The binder covers a mostly helical surface of a bacterial DUF1987 domain-containing protein. One target helix presents charged side chains around a methionine, while a second helix and the loop after it add a tyrosine, a valine and a proline, with an aspartate nearby.

Target sequence: MKNLEQEGSFKLPSLSLNANSGVLELAGKSIPERTSEFYDPVLAWIDEYSQSPQEETIFNVKLEYCNSSSTRYLMDILERLERIFKEGKKVTVNWYYEEDDEDMLDLGQSYSVPLTIPINMILVPVD

Starting minibinder, 65 residues: LSISDFASLEAWLERKFEEAGEQHGVTREEFLRFLEETAGMSDDEIFLAAIRRLRDLVEERRAAQ

Structure prediction before any mutation:
Amino acid sequence: MKNLEQEGSFKLPSLSLNANSGVLELAGKSIPERTSEFYDPVLAWIDEYSQSPQEETIFNVKLEYCNSSSTRYLMDILERLERIFKEGKKVTVNWYYEEDDEDMLDLGQSYSVPLTIPINMILVPVD
Amino acid sequence: LSISDFASLEAWLERKFEEAGEQHGVTREEFLRFLEETAGMSDDEIFLAAIRRLRDLVEERRAAQ
Repeated sequence: MKNLEQEGSFKLPSLSLNANSGVLELAGKSIPERTSEFYDPVLAWIDEYSQSPQEETIFNVKLEYCNSSSTRYLMDILERLERIFKEGKKVTVNWYYEEDDEDMLDLGQSYSVPLTIPINMILVPVD
Repeated sequence: LSISDFASLEAWLERKFEEAGEQHGVTREEFLRFLEETAGMSDDEIFLAAIRRLRDLVEERRAAQ
């Protein structure tokens, strides 16, 4: 299957979904005007990937901001990764948050409760 | 958007609160109270409130032990 690579914009995060490495990444700001148009292709890609996933899948969440509609799509992504994990493959989520961003920290911690995949909270120091 | 998106969220909420009941002792009464408190909110607002409420309830259980 093909990798999905897309540069970000002011309102859309960058995407890096690599089927060969099992490394998936979202970075930047997620403020899409039409959230389903941005995220539905990501969900479809993950659905195909999950048919033959790598032994280890790593999801890096490097979001500076995440609007409310994006938070539901992030859960859809995480639940797909949860299924890979429950089928016996290793899954790790790395949730990056800036030191003074209490909202992003709270969000990442809240996702960990309804899921069993390990979500690592990774502090990014601010200068 | 279709009605199935909203029904899908409600089914998801019931499943997650039920799992929290089995794993952490979150009660059906707490779930029903959550639904009452969030009546009239948008689906996006309800979703975010739910994962935060579940975290609060689970943390309360751990602190009580």

All structures and binding outcomes here were predicted by computation, and none was measured.

At the start, the binder's helix 3 reached both target helices, while its helix 1 met the target around M75, E79 and P114. Each step was compared with the baseline, meaning the best design up to that point.

## Step 1: R55E

Binder R55, in helix 3, formed a salt bridge with target D106, hydrogen bonded to Q109 and lay against S110 and V113. With glutamate there, predicted binding was far weaker, and the starting design remained the baseline. The variant could not be placed reliably on the target. The charge reversal probably turned attraction to D106 into repulsion, and the shorter side chain would also cover less of the helix.

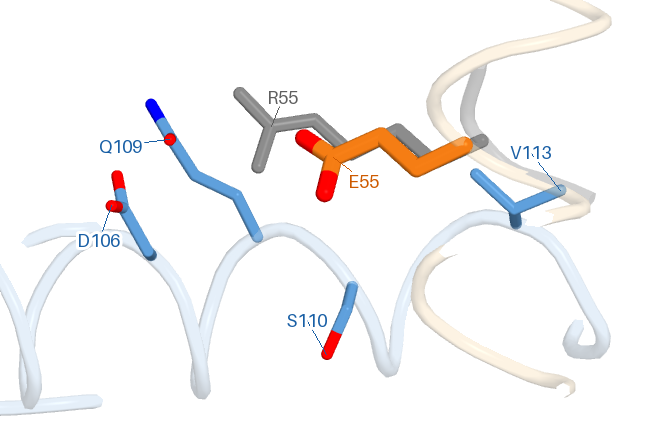
R55E beside target D106, Q109, S110 and V113, with the old side chain in gray, the new one in orange and target residues in blue. Each close-up shows one of several predicted models, with close polar atoms joined by dashes; the text follows the consensus of the predictions, so the two can differ.

## Step 2: W12K+K16D+D44Y

Binder W12 rested on target M75 and hydrogen bonded to E79, K16 engaged E79 and P114, and D44 sat against S68 and S69 while pairing with R72. The triple edit came out far behind in the prediction and was dropped. No dependable binding geometry emerged. Losing the indole, placing an acid near E79 and removing a partner of R72 could each have hurt, but their effects cannot be separated.

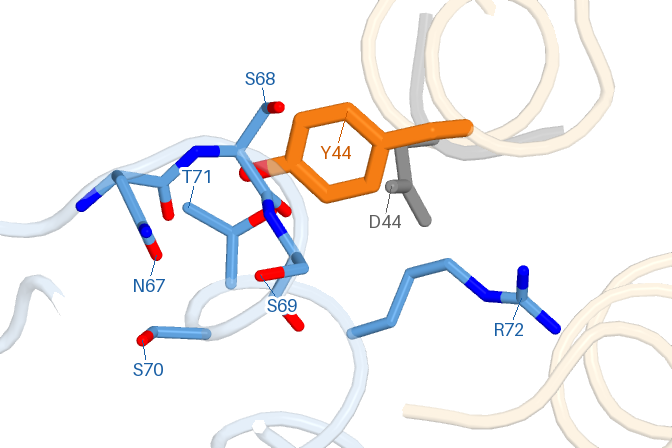
D44Y, with the variant laid onto the earlier design's pose, beside target residues N67 through R72.

## Step 3: L54F

Binder L54, in helix 3, only grazed target V113. Phenylalanine made the modelled interaction stronger, and this design became the baseline.

The ring itself made no more than glancing contact with V113. Elsewhere, binder S2 gained a hydrogen bond to target R83, and I3 gained contact with D76 and a backbone hydrogen bond to E79. Binder R15 lost its salt bridge to E79, and K16 let go of P114. The larger residue may have shifted the binder's seating in favor of its N-terminal loop.

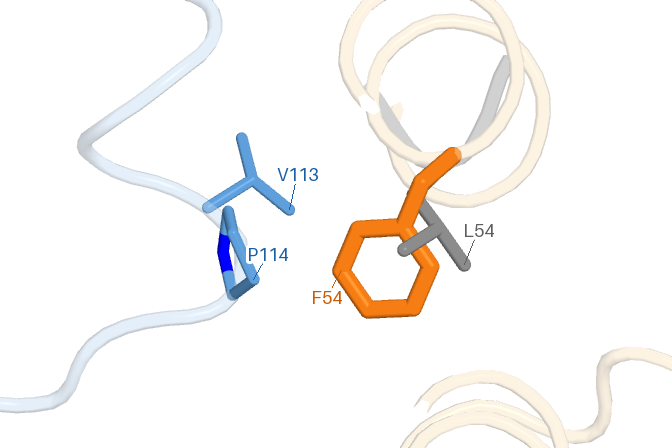
L54F with target V113 and P114.

## Step 4: L1Q

The binder's first residue, L1, lightly brushed target E79 and R83. The glutamine variant was predicted to bind much more weakly and was not kept. Q1 stayed marginally in touch with E79 and binder R15 regained its salt bridge, but the contacts that S2 and I3 had just acquired disappeared. The loop's placement may therefore have depended on a residue that hardly met the target itself.

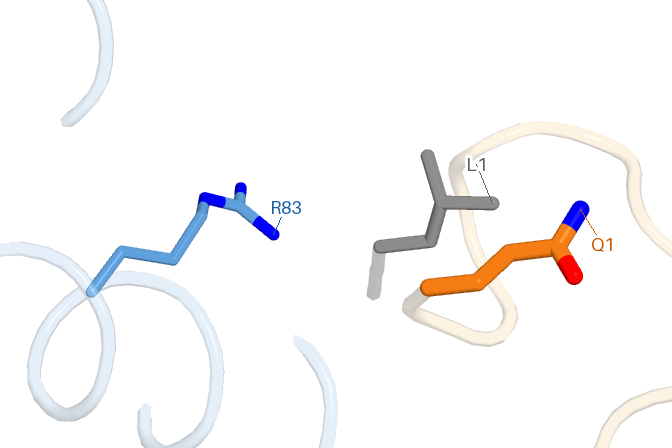
L1Q with target R83.

## Step 5: S4R

Binder S4 hydrogen bonded to target D76 through both its side chain and its backbone. The predicted effect of arginine was strongly negative, so the L54F baseline stood.

R4 formed salt bridges with target D40 and D76, hydrogen bonded to Y73 and lay against L43. Meanwhile binder S2 lost target R83, and I3 lost M75. Fitting the long side chain may have displaced the loop in this background, although the contacts alone do not explain so large a drop.

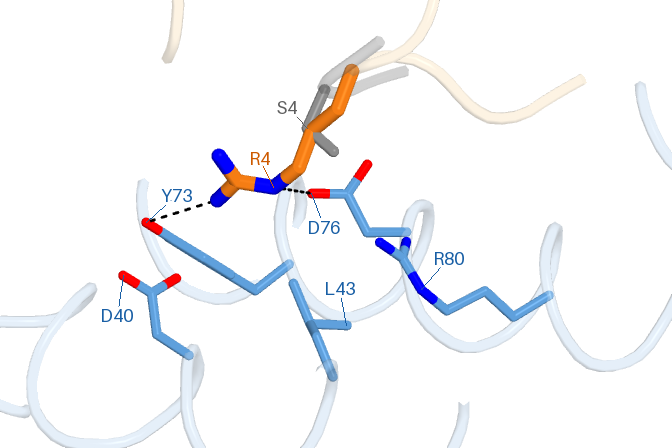
S4R among target D40, L43, Y73, D76 and R80.

## Step 6: I3L+S4R+F54L

Binder I3 lay against target M75 and D76, with its backbone bonded to E79. S4 held D76, and F54 skimmed V113. This combination came out behind in the prediction and was set aside.

R4 again reached D40, D76 and Y73, and binder K16 recovered P114. L3 kept the side-chain contacts but lacked the backbone bond to E79, and S2 lost R83. Poorer anchoring of the loop is a plausible cause, though no single edit can be blamed.

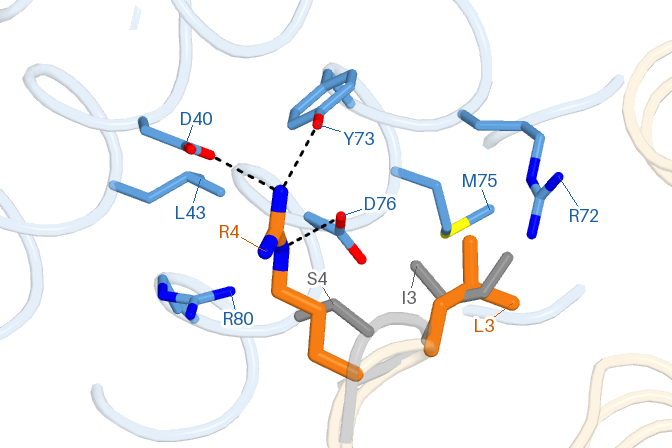
I3L and S4R with target residues including D40, Y73, M75 and D76.

## Step 7: S4R+D43I+F54L

Binder D43, in helix 3, formed a salt bridge with target R72, while S4 bonded to D76 and F54 sat at the edge of V113. With all three edited, the design was predicted to bind more tightly. It became the baseline, carrying S4R and D43I forward and restoring the original L54.

I43 now lay against R72, and R4 paired with D40 alone. Binder I3 traded its packing against M75 and D76 for contact with R72 and backbone hydrogen bonds to R72 and D76. Isoleucine can cover the hydrocarbon stem of an arginine, and binder D44 still answered the charge, so this arrangement may have given the loop a better seat. D43I was never tried alone, and the gain belongs to the combination.

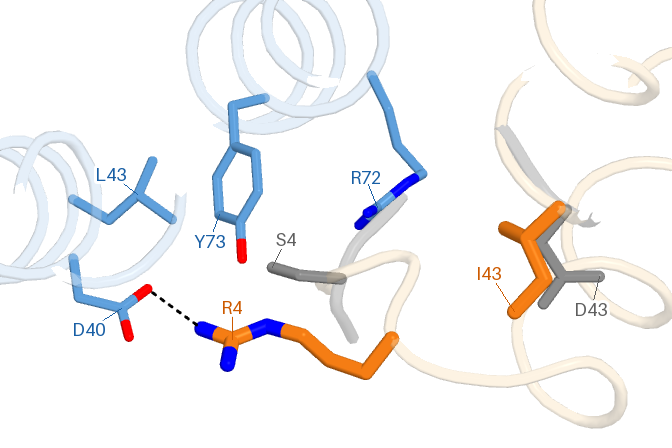
S4R and D43I, with the old binder laid onto the new pose, beside target D40, L43, R72 and Y73.

## Step 8: I3L

Binder I3 now touched target R72 and made backbone hydrogen bonds to R72 and D76. Leucine weakened the modelled interaction, so isoleucine stayed. L3 kept those contacts and added M75 and D76, but binder S2 lost a hydrogen bond to target R80. Isoleucine branches closer to the backbone, which may have held the loop in a more suitable shape.

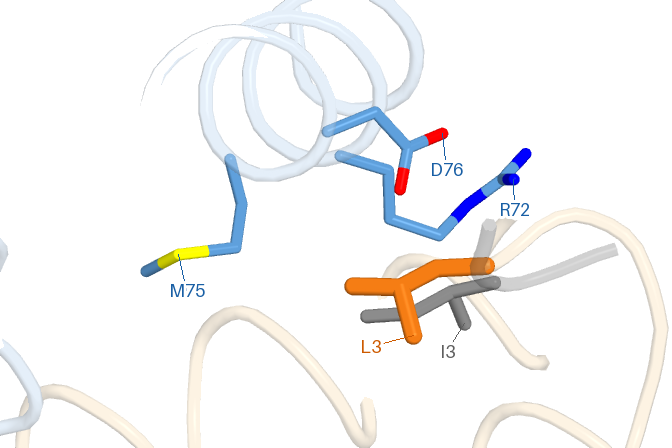
I3L with target R72, M75 and D76.

## Step 9: A7P

Binder A7, early in helix 1, had no consistent contact with the target. Predicted binding was weaker with proline, and the edit was discarded. P7 also stayed clear of the target, yet binder I3 lost its backbone bonds to R72 and D76 and shifted its packing toward M75 and D76. Proline's restricted backbone probably redirected the neighboring loop.

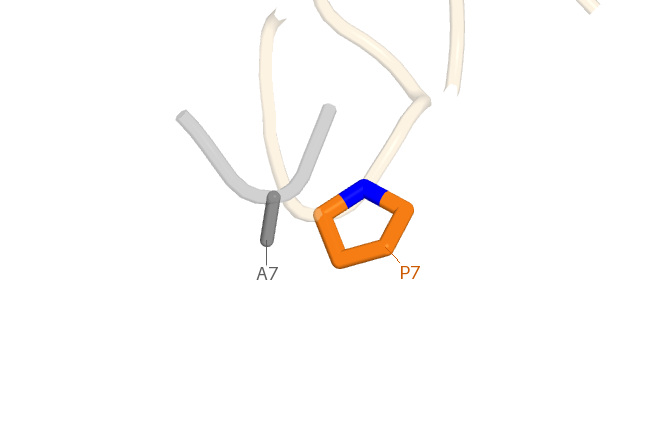
A7P, with no target residue close enough to be drawn.

## Step 10: I3R

This edit put a positive charge at binder I3, which leaned on target R72 and bonded through its backbone to R72 and D76. The predicted effect was negative, leaving the baseline unchanged.

R3 made salt bridges with D76 and E79 and touched M75, but the backbone bond to D76 was lost, as was the bond from binder S2 to target R80. As with leucine, added side-chain contacts apparently did not make up for disturbing the loop.

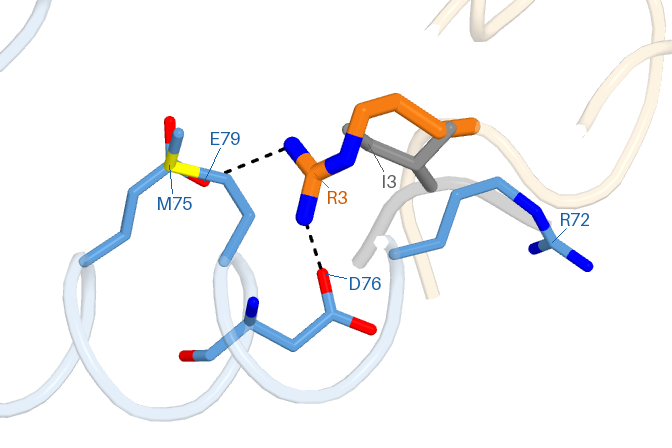
I3R with target R72, M75, D76 and E79.

## Step 11: D44L

Binder D44 nestled against target S68 and S69 and formed a salt bridge with R72. Leucine left the design far behind in the prediction, and aspartate was retained. The complex could not be modelled with confidence. Leucine is roughly similar in shape but cannot pair with arginine, which suggests that this polar spot called for an acid. Step 2, which included D44Y, fits that reading.

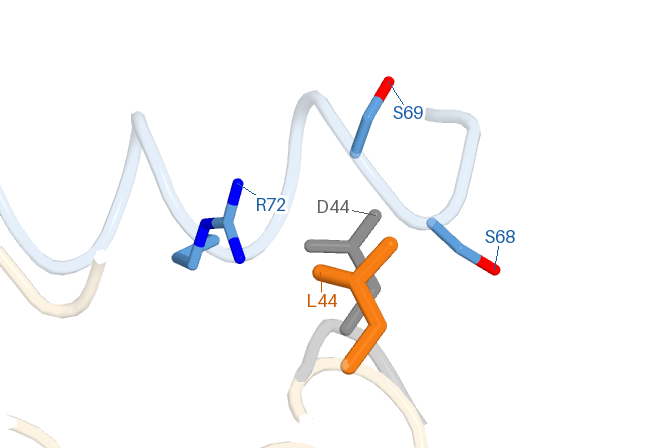
D44L with target S68, S69 and R72.

## Step 12: L1Q+I3L+S8D

Binder L1 had faint contact with target D76, R80 and R83, I3 held R72 and D76, and S8 had no regular partner. Together the edits gave weaker predicted binding, and none was kept.

L3 preserved the backbone bonds but rested on M75 instead of R72, while Q1 and D8 added little. Binder W12 gained target P114, but S2 lost R80 and R15 lost E79. The S2 loss echoed I3L alone, although the other edits may have contributed.

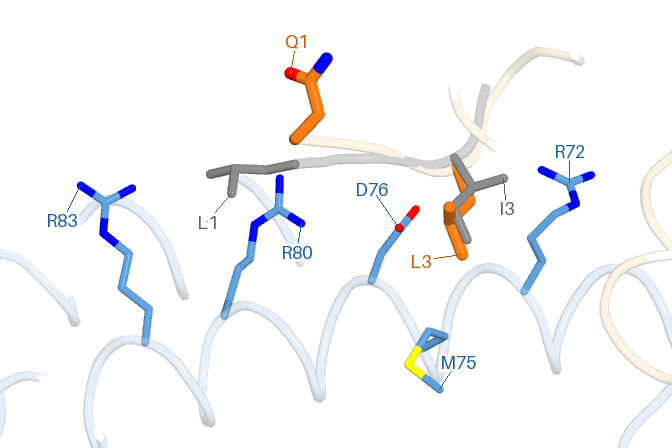
I3L and L1Q with target R72, M75, D76, R80 and R83.

## Step 13: K16N

Binder K16, in helix 1, paired with target E79, lay along P114 and hydrogen bonded to that proline's backbone. The modelled interaction became much weaker with asparagine, so lysine stayed. N16 managed only slight contact with P114. A short, neutral side chain presumably could neither balance E79 nor span the gap between the target's helix and loop.

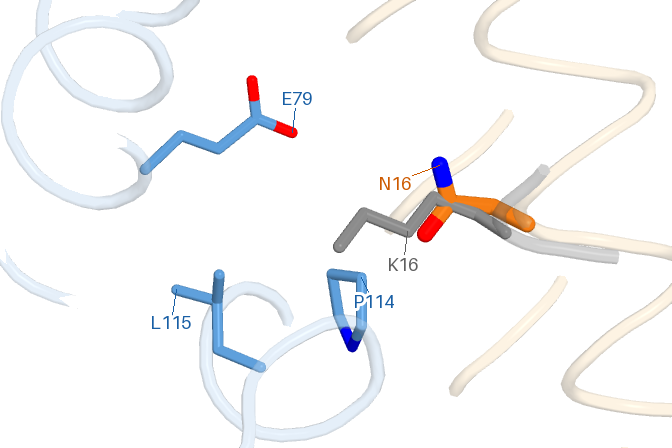
K16N with target E79, P114 and L115.

## Step 14: E19L

Binder E19, further along helix 1, just reached target P114. The leucine variant was predicted to bind more weakly and was dropped. L19 found no lasting contact, and binder V58 came away from target V113. A small shift at this edge of the interface is possible, but the contacts offer no clear mechanism.

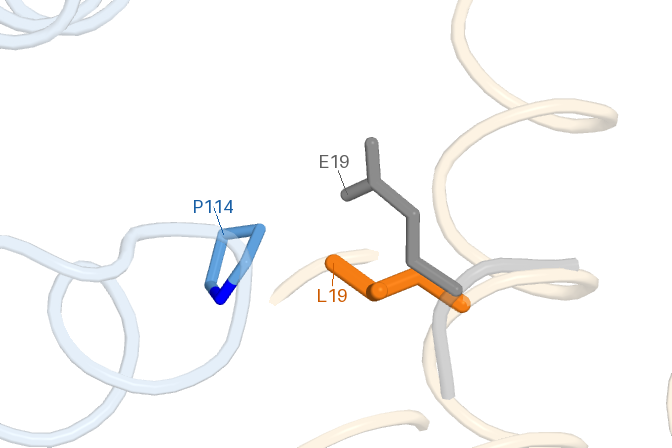
E19L with target P114.

## Step 15: R4S+F6E+R61K

Binder R4 formed a salt bridge with target D40, whereas F6 and R61 had no persistent target contacts. This variant came out behind in the prediction, and the baseline held.

S4 merely brushed R72, and E6 and K61 remained off the interface. Losing the D40 pairing is the visible explanation, but replacing an aromatic residue with an acid might also have unsettled the binder itself. Since S4R alone had been unfavorable in step 5, any benefit of arginine seems to depend on its surroundings.

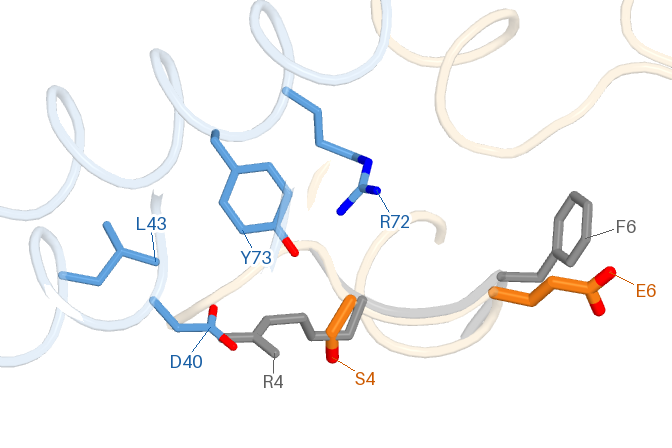
R4S and F6E with target D40, L43, R72 and Y73.

## Step 16: L1I+R15H+F47Y

Binder L1 sat loosely near target D76, R80 and R83, R15 paired with E79, and F47 was lodged among T71, R72, M75 and Y111. Predicted binding was far weaker after these edits, which were not carried forward. There was no trustworthy placement from which to read new contacts. A tyrosine hydroxyl may have fitted poorly in the F47 site, and the shorter, mostly neutral histidine would be a poor partner for E79, but neither edit was isolated.

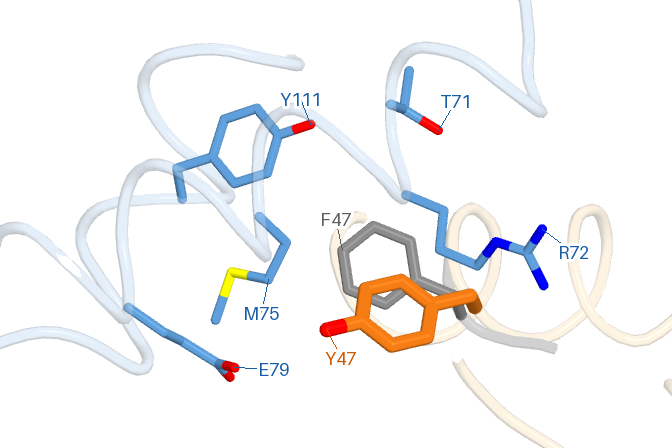
F47Y with target T71, R72, M75, E79 and Y111.

## The resulting design and what the target favors

The best design overall came from step 7. It differed from the start by S4R+D43I, had a confidently modelled interface and was predicted to bind far more tightly than the starting design.

Final sequence: LSIRDFASLEAWLERKFEEAGEQHGVTREEFLRFLEETAGMSIDEIFLAAIRRLRDLVEERRAAQ

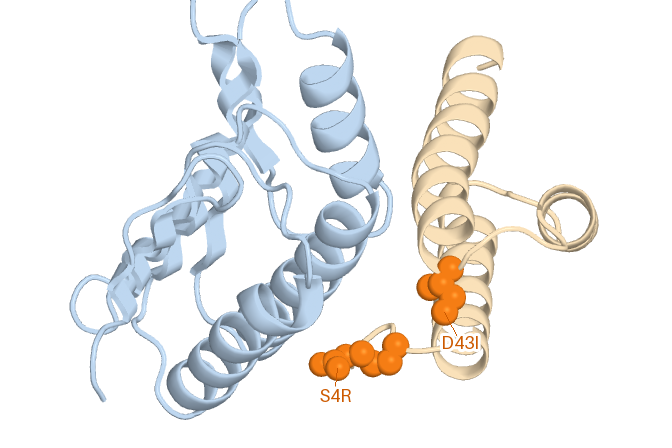
The whole final complex, with the target in pale blue, the binder in pale orange and the side chains that differ from the start as orange spheres.

The predictions most clearly favor matched charges on the binder's helices: an aspartate at 44 for target R72, a long cationic residue at 16 for E79 and the P114 backbone, and an arginine at 55 for D106 and Q109. Binder R15 and R52 add pairings with E79 and D106. Among these charges, binder W12, F47, I51 and V58 cover the target's M75, Y111 and V113 with aromatic and aliphatic side chains, though none of the four was edited alone.

At the binder's N-terminal loop, the predictions favor isoleucine at 3, with its backbone bonded to target R72 and D76, and serine at 2 within reach of R80. Arginine at 4, facing target D40, was favored only alongside the nonpolar I43.

They argue against reversing or removing the charges at binder positions 16, 44 and 55, and against proline at 7 or leucine at 19. They also disfavor loop edits that gain side-chain contacts at the expense of the loop's existing hydrogen bonds, as leucine and arginine did at position 3.